Fitting a nanobody to a PIN domain-containing protein from Chloroflexota

The site considered here, on a PIN domain-containing protein from Chloroflexota, mixes hydrophobic side chains with charged and polar ones across helices, strands and loops. A binder has to shield the former from water without leaving the latter buried and unpaired. All structures and binding effects described below are computed, and none has been measured.

The target sequence is: MNDRPPIFVDTGPWIGLMDPRDQWRNDAEREMATLNQQGRILVTTNWVLAEAYTGLVDRISRAAIARLRAMVYESSLIKVVRIDEFIEIAAWRKFLRYDDKDVSMTDCTSFAVMEQFGLNMAFTFDEHFRQVGFLALPQIDQE

The starting nanobody is: DVQLVESGGGLVQPGGSLRLSCAASESIVSTNAMAWYRQGPGEQRELVAVILVNGNTRYADSVKGRFTISRDNAKNMVYLLMSNLRPEDTAVYYCNRIFWGPWGQGTQVTVSS

Predicted starting complex, target first:
């Protein structure tokens, strides 16, 4: 039996993969290599990508950001969900409900996509994904 | 393991209609976004239609207005109603949870005069 659930990819991993000085660089590369070896389908959103591009603007060249976009959209294993009005409205309600957390609107669109698409697991360095009930990669090891 | 069995394909004339069915071996239809894909000769598999957990639907531009995805949660079934079929709709059609594997055998749809 080959069970290959898709993995949602958050902003932090995209930034870590592209910026050699990012604090999560090594973890992002290691986890992505593992996911690629497993042949996993990766799912992200146009809003997550926009957030990643914006976060990279002062860290790497525009040409490097363009290469990230090309790699994402040219890969047959990476799927980009476009946020439509219905998902945006669902995310807005979550954003208002999470007033006791420092959760971004982009995170709320990611949560709404994960719920509507039935995705349970995210590649993320953001603790909010676990706090709202999703599984997160990389797994936290205890030593 | 979840098994997904597609059926309902066949030979049809242009302008005709077919209804495809997808039976899941476990109760997964109500808790997952379900999708139909198709693969024509020598082509990559492409997404055709999605029904989300909340029941909202999305379609490839090439089939909008002609195809309808639906489901029966109690029977664990997904359907694709195809109308006004064209020769370019000729393909093997597959059903699965969106972005999941493994793939079933599919069902062949052939649109020819």
């Amino acid at each position: 039996m080959n069970d290959r659930p898709p993995i949602f990819v958050d902003t932090g991993p995209w930034i870590g993969l592209m910026d050699p000085r990012d604090q999560w660089r090594n973890d992002a590369e290691r986890e992505m290599a593992t996911l690629n070896q497993q042949g996993r389908i990766l799912v992200t959103t146009n809003w997550v990508l926009a957030e990643a591009y914006t976060g990279l603007v002062d860290r790497i060249s525009r040409a490097a950001i363009a290469r990230l976009r090309a790699m994402v959209y040219e890969s047959s294993l990476i799927k980009v969900v476009r946020i439509d009005e219905f998902i945006e409205i669902a995310a807005w309600r979550k954003f208002l409900r999470y007033d006791d957390k420092d959760v971004s609107m982009t995170d709320c669109t990611s949560f709404a996509v994960m719920e509507q698409f039935g995705l349970n697991m995210a590649f993320t360095f953001d603790e909010h994904f676990r706090q709202v009930g999703f599984l997160a990669l990389p797994q936290i090891d205890q030593e | 393991d979840v098994q997904l069995v597609e059926s309902g394909g066949g030979l049809v004339q242009p302008g005709g209609s077919l209804r495809l069915s997808c039976a899941a071996s476990e109760s997964i239809v109500s808790t997952n976004a379900m999708a139909w894909y198709r693969q024509g000769p020598g082509e990559q598999r492409e997404l055709v239609a999605v029904i989300l957990v909340n029941g909202n639907t999305r379609y490839a531009d090439s089939v909008k207005g002609r195809f309808t995805i639906s489901r029966d949660n109690a029977k664990n079934m997904v359907y694709l109603l195809m109308s006004n079929l064209r020769p370019e709709d000729t393909a093997v059609y597959y059903c699965n949870r969106i972005f999941w594997g493994p793939w079933g055998q599919g069902t062949q749809v052939t649109v020819s005069s």

Residues are numbered sequentially along each chain, with no antibody numbering scheme. Mutations are all in the nanobody, and each variant is made from and compared with the current lead, initially the starting design.

The mutation F99L replaces a CDR3 phenylalanine that lies against target Pro6, Val43, Lys79 and Phe117. The prediction is that it greatly weakens binding. No reliable bound arrangement emerges. Leucine is hydrophobic too, but may lack the reach and flat face needed to span these residues.

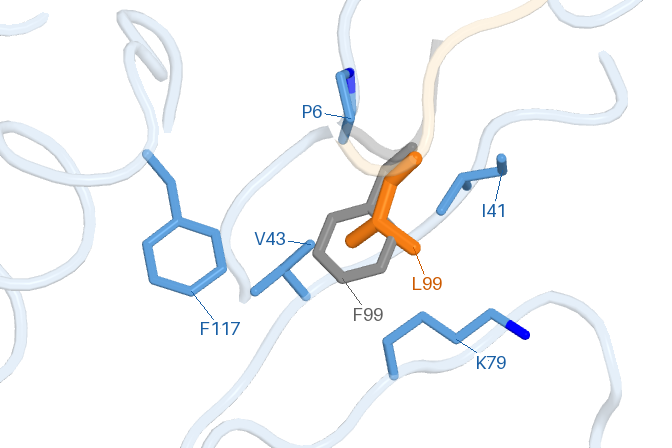
F99L near target Pro6, Val43, Lys79 and Phe117, with the old side chain in gray, the new one in orange and target residues in blue. These views use one predicted model apiece and draw its polar contacts as dashes; the text counts only contacts that most of the models share.

F99I puts a β-branched side chain in place of the same ring. In predicted affinity, it marks a steep decline from the current lead. The complex cannot be modelled with confidence, which again suggests that hydrophobicity alone is insufficient here.

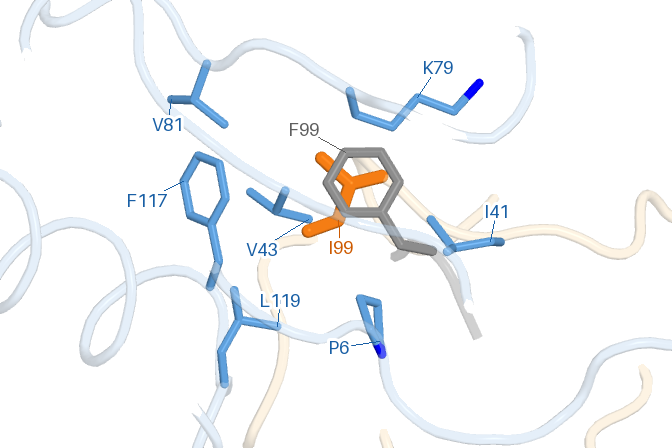
F99I with target Pro6, Val43, Lys79, Val81 and Phe117.

W100D changes the adjacent CDR3 tryptophan, which rests on Asp3, Pro5 and Pro6 near the target's N-terminus. In short, much worse binding is expected. The variant has no dependable placement. Aspartate offers the prolines no ring to stack on, and its charge may be repelled by target Asp3.

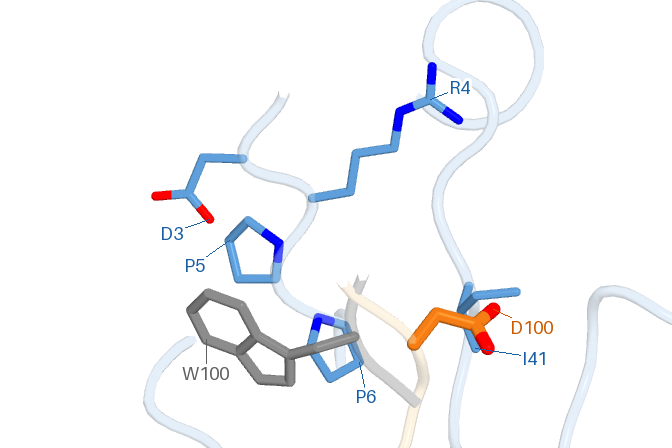
W100D laid onto the earlier design's pose, near target Asp3, Pro5 and Pro6.

F99S puts a small polar residue where the phenyl ring meets target Pro6, Val43, Lys79 and Phe117. The computed reading is a probable large loss of affinity. No convincing complex results, presumably because serine leaves most of the ring's space empty.

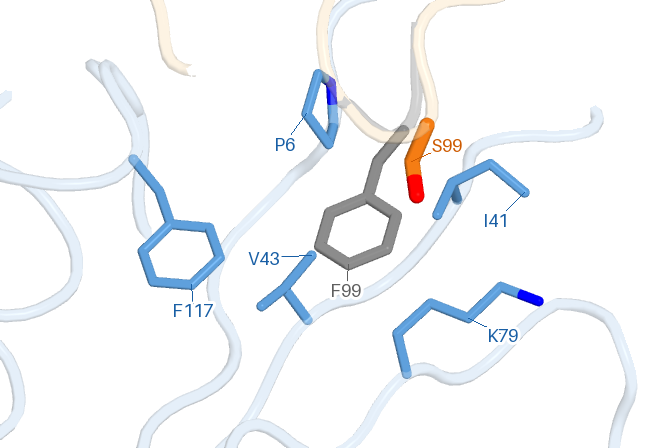
F99S laid onto the earlier design's pose, near target Pro6, Val43, Lys79 and Phe117.

A33V enlarges a CDR1 alanine whose methyl group touches target Phe117. Binding is predicted to weaken sharply, and the nanobody's position becomes uncertain. The alanine probably fits so closely that a branched side chain would push the surfaces apart.

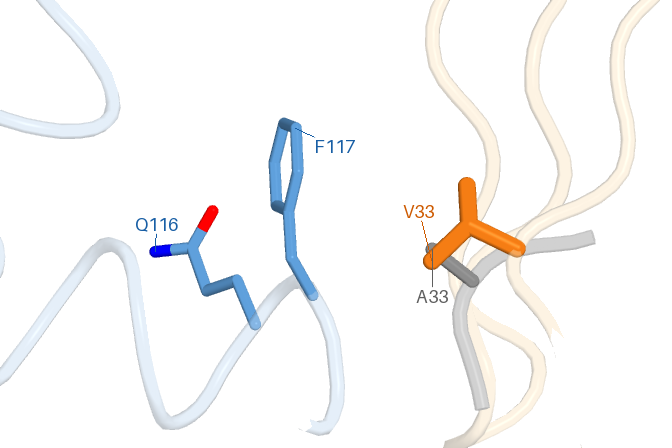
A33V beside target Gln116 and Phe117.

N54T alters a CDR2 asparagine that lies against target Gln116 and hydrogen-bonds to it through both backbone and side chain. Modelled affinity shows no real departure from the current lead, which is retained. Threonine keeps the packing but loses the hydrogen bonds. These may be worth little on balance, since water can satisfy the same groups.

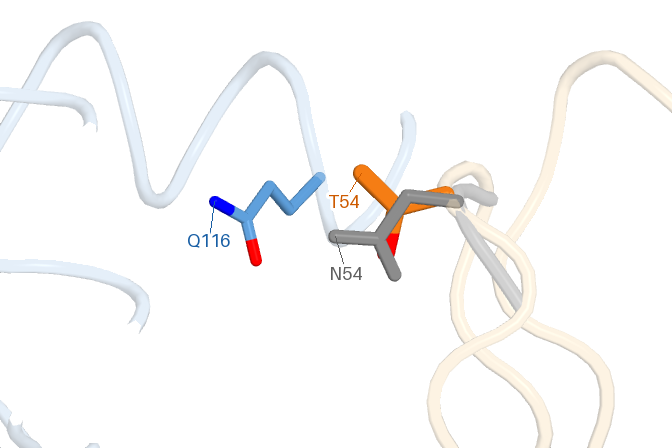
N54T beside target Gln116.

R58Y replaces the CDR2 arginine that forms a salt bridge with target Asp84. Put briefly, the prediction is far poorer binding. No trustworthy bound structure is obtained. Tyrosine can donate a hydrogen bond but has no positive charge, so the lost ion pair is a plausible cause, as is the poor fit of a rigid ring.

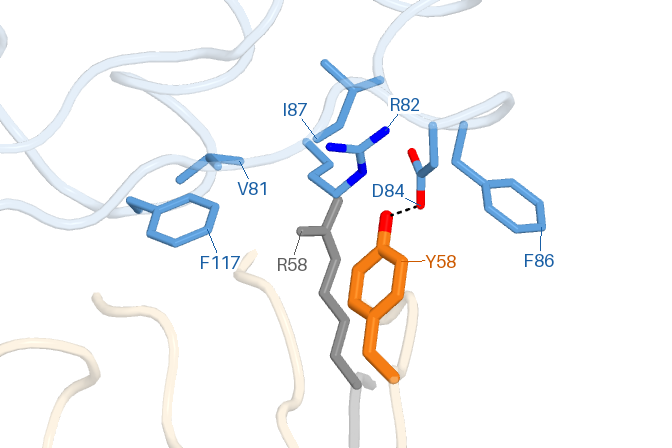
R58Y with target Arg82, Asp84, Phe86, Ile87 and Phe117.

F99D introduces a carboxylate where the nanobody's phenylalanine covers target Pro6, Val43, Lys79 and Phe117. The calculation points to a large loss of affinity and leaves the binding geometry unresolved. Any attraction to target Lys79 seems unable to make up for the missing ring and a charge among nonpolar groups.

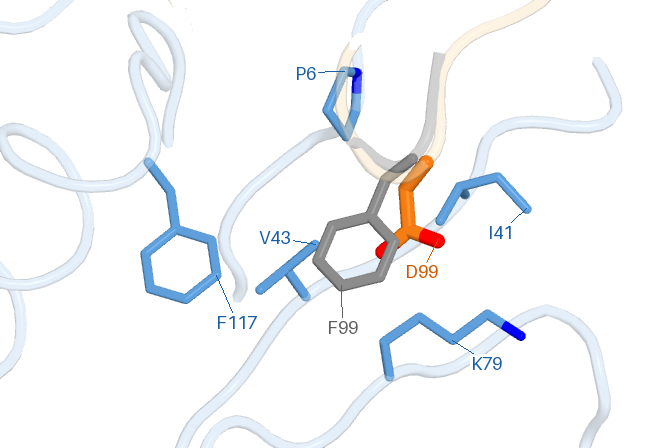
F99D laid onto the earlier design's pose, near target Pro6, Val43, Lys79 and Phe117.

T31F mutates a CDR1 threonine that only grazes target Gly118. The expectation is that binding becomes much weaker. No credible complex is found, and so slight an original contact does not explain why. The bulky ring might disturb the loop itself.

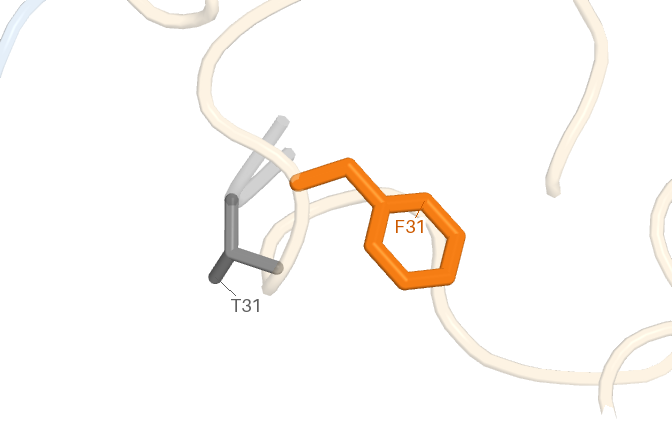
T31F laid onto the earlier design's pose, with no target residue close enough to be drawn.

I98V shortens a CDR3 isoleucine that sits against target Phe117. Predicted affinity stays level with the current lead, and the mutation is not kept. Valine still reaches the ring, so the extra carbon of isoleucine appears dispensable.

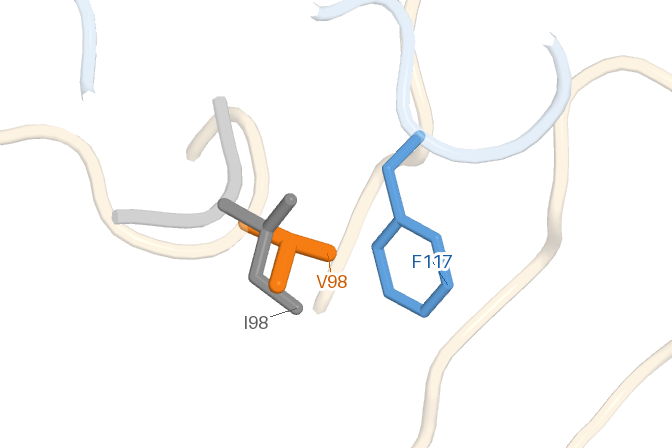
I98V beside target Phe117.

W100Y substitutes a phenol for the indole lying on target Asp3, Pro5 and Pro6. In short, better binding is predicted, and this variant becomes the current lead. Tyrosine contacts the same residues, while nanobody Leu52 gains packing against target Gln116. Unlike aspartate, it preserves an aromatic face for the prolines, and its smaller size may let the nanobody settle more closely.

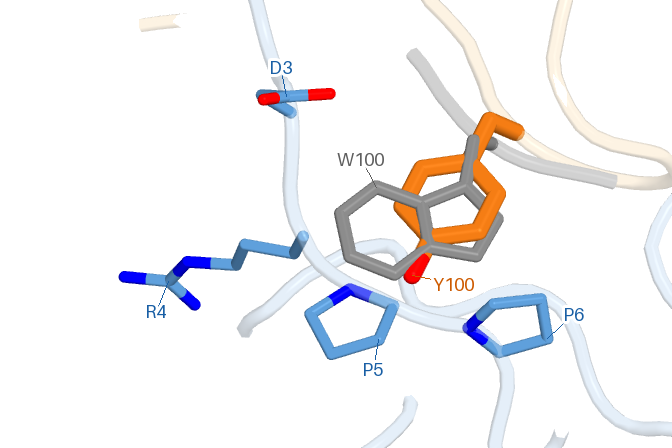
W100Y with target Asp3, Arg4, Pro5 and Pro6.

I98W, made with Tyr100 now in place, greatly enlarges the side chain touching target Phe117. The computed reading is a probable loss of affinity. Tryptophan reaches target Val43 and Val81 as well as Phe117, but nanobody Phe99 loses its own contacts with target Val81 and Phe117. The indole seems to gain surface at the expense of a better-fitting neighbor.

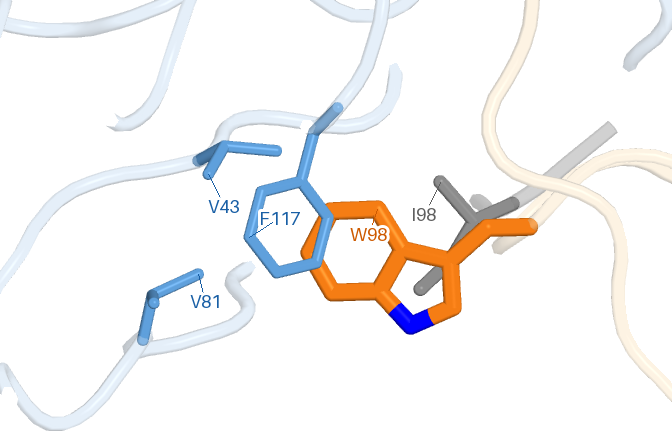
I98W with target Val43, Val81 and Phe117.

L52E places a charge at a CDR2 position where leucine meets target Gln116 and Phe117. It is predicted to weaken binding severely. Glutamate still touches Phe117 but no longer Gln116, and nanobody Arg58 loses a hydrogen bond that it makes in the current lead to the backbone of target Arg82. The likely cost is stripping water from a carboxylate beside a nonpolar ring.

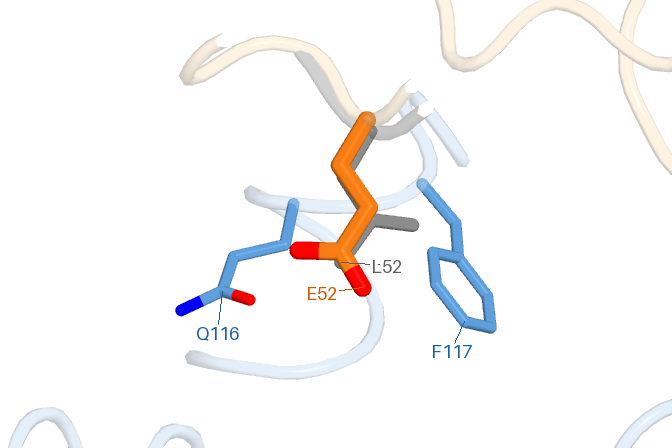
L52E beside target Gln116 and Phe117.

I98M exchanges the isoleucine against target Phe117 for a flexible, unbranched side chain. In modelled affinity it is about equal to the current lead, which stays in place. Methionine maintains the contact, although nanobody Pro102 leaves target Met1 and nanobody Arg58 again loses its hydrogen bond to target Arg82. That bond alone is therefore unlikely to account for the result with L52E.

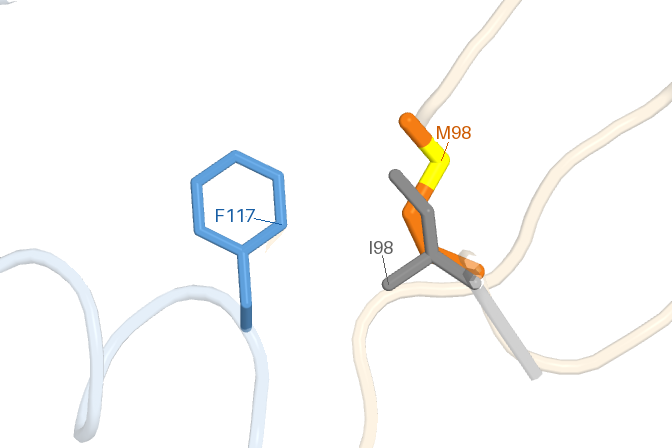
I98M beside target Phe117.

V53I lengthens a CDR2 valine that packs against target Gln116 and shares a backbone-to-backbone hydrogen bond with it. Put briefly, stronger binding is expected, and the variant, carrying W100Y+V53I, becomes the current lead. Isoleucine preserves both interactions, and nanobody Arg58 now also lies against target Phe117. The added carbon may seat CDR2 more snugly on the helix while retaining the β-branching of valine.

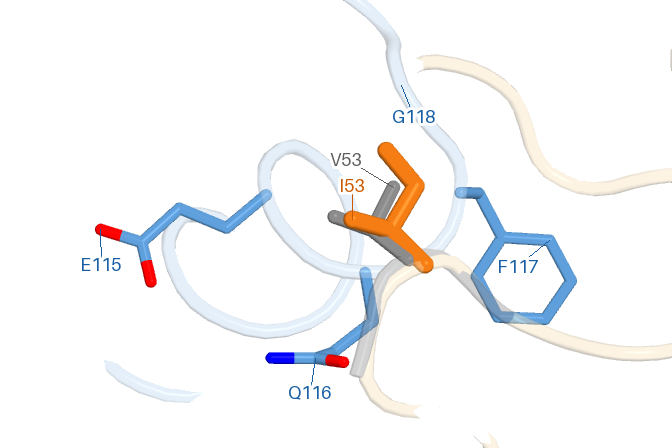
V53I with target Glu115, Gln116, Phe117 and Gly118.

R97L removes a CDR3 arginine that, in the current lead, forms a salt bridge with target Asp3. The calculation indicates a large loss of affinity, with no well-defined complex. Leucine cannot pair with the aspartate, which may help hold the target's N-terminal segment against CDR3, though an effect on the loop's own shape is also possible.

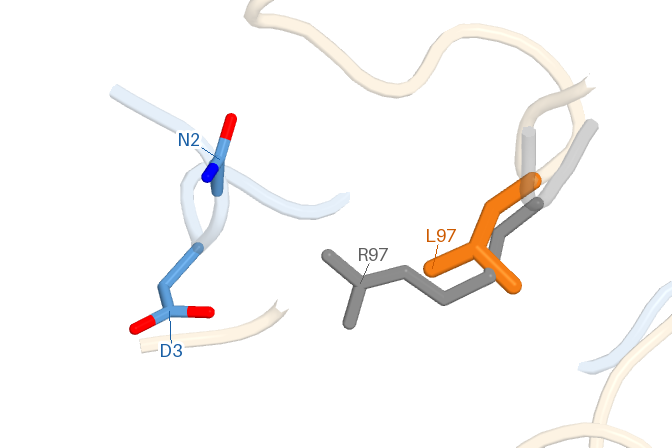
R97L laid onto the earlier design's pose, near target Asn2 and Asp3.

A33G deletes the CDR1 methyl group that touches target Phe117. The prediction is that binding weakens, though the complex remains well defined. Glycine makes a backbone-to-backbone hydrogen bond with Phe117, but this apparently does not repay the lost packing and added flexibility. Taken with A33V, the result suggests a space sized for a methyl group.

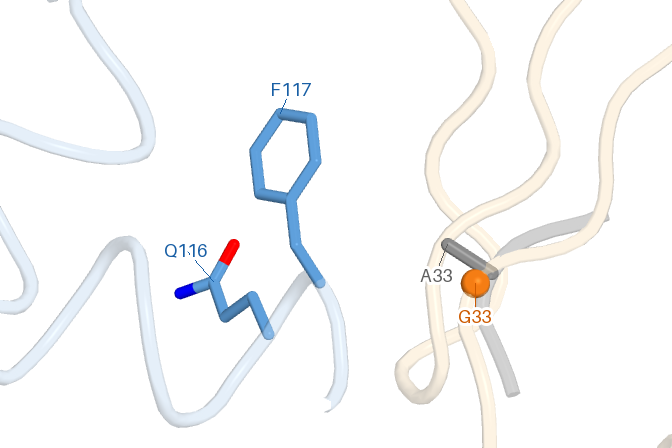
A33G beside target Gln116 and Phe117.

G101S adds a side chain to a CDR3 glycine that just brushes target Asn2. Predicted affinity is essentially that of the current lead, and the mutation is not carried forward. Serine makes only glancing contact with target Asp3 and Arg4, as would be expected at the margin of an interface.

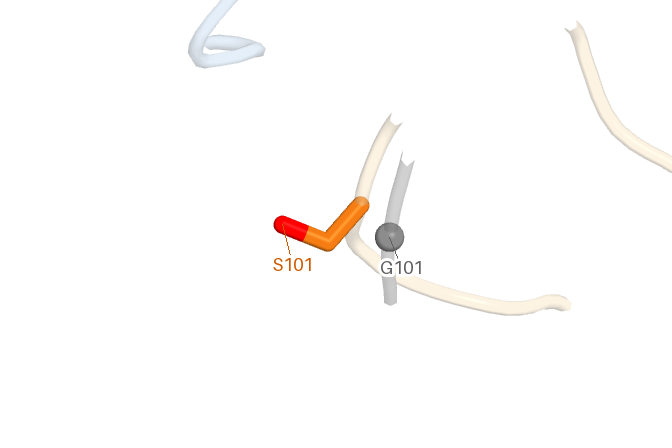
G101S, with no target residue close enough to be drawn.

The best design overall carries W100Y+V53I. It is predicted to bind far better than the starting nanobody, with a confidently modelled interface.

Its sequence is: DVQLVESGGGLVQPGGSLRLSCAASESIVSTNAMAWYRQGPGEQRELVAVILINGNTRYADSVKGRFTISRDNAKNMVYLLMSNLRPEDTAVYYCNRIFYGPWGQGTQVTVSS

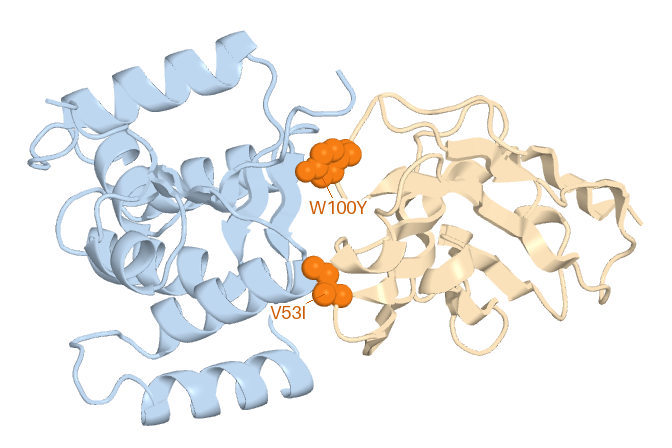
The whole final complex, with the target in pale blue, the nanobody in pale orange and the side chains that differ from the start as orange spheres.

For this target, the predictions favor a close hydrophobic enclosure of its Phe117 by nanobody Ala33, Leu52, Ile98 and Phe99. Position 33 is best served by alanine, position 52 by leucine over a charged residue, and position 98 by a medium-sized nonpolar side chain such as isoleucine, valine or methionine. Position 99 favors phenylalanine over every aliphatic or polar replacement tried, while position 100 favors an aromatic ring on target Pro5 and Pro6, with tyrosine ahead of tryptophan.

Around this core, the predictions favor nanobody Arg58 and Arg97, paired with target Asp84 and Asp3 respectively, and isoleucine at position 53, with its backbone bonded to target Gln116. Positions 54 and 101 tolerate the small polar substitutions tested. The changes to avoid are acidic residues at positions 52, 99 and 100, added bulk at 31 and 33, glycine at 33, tryptophan at 98, and the loss of either arginine.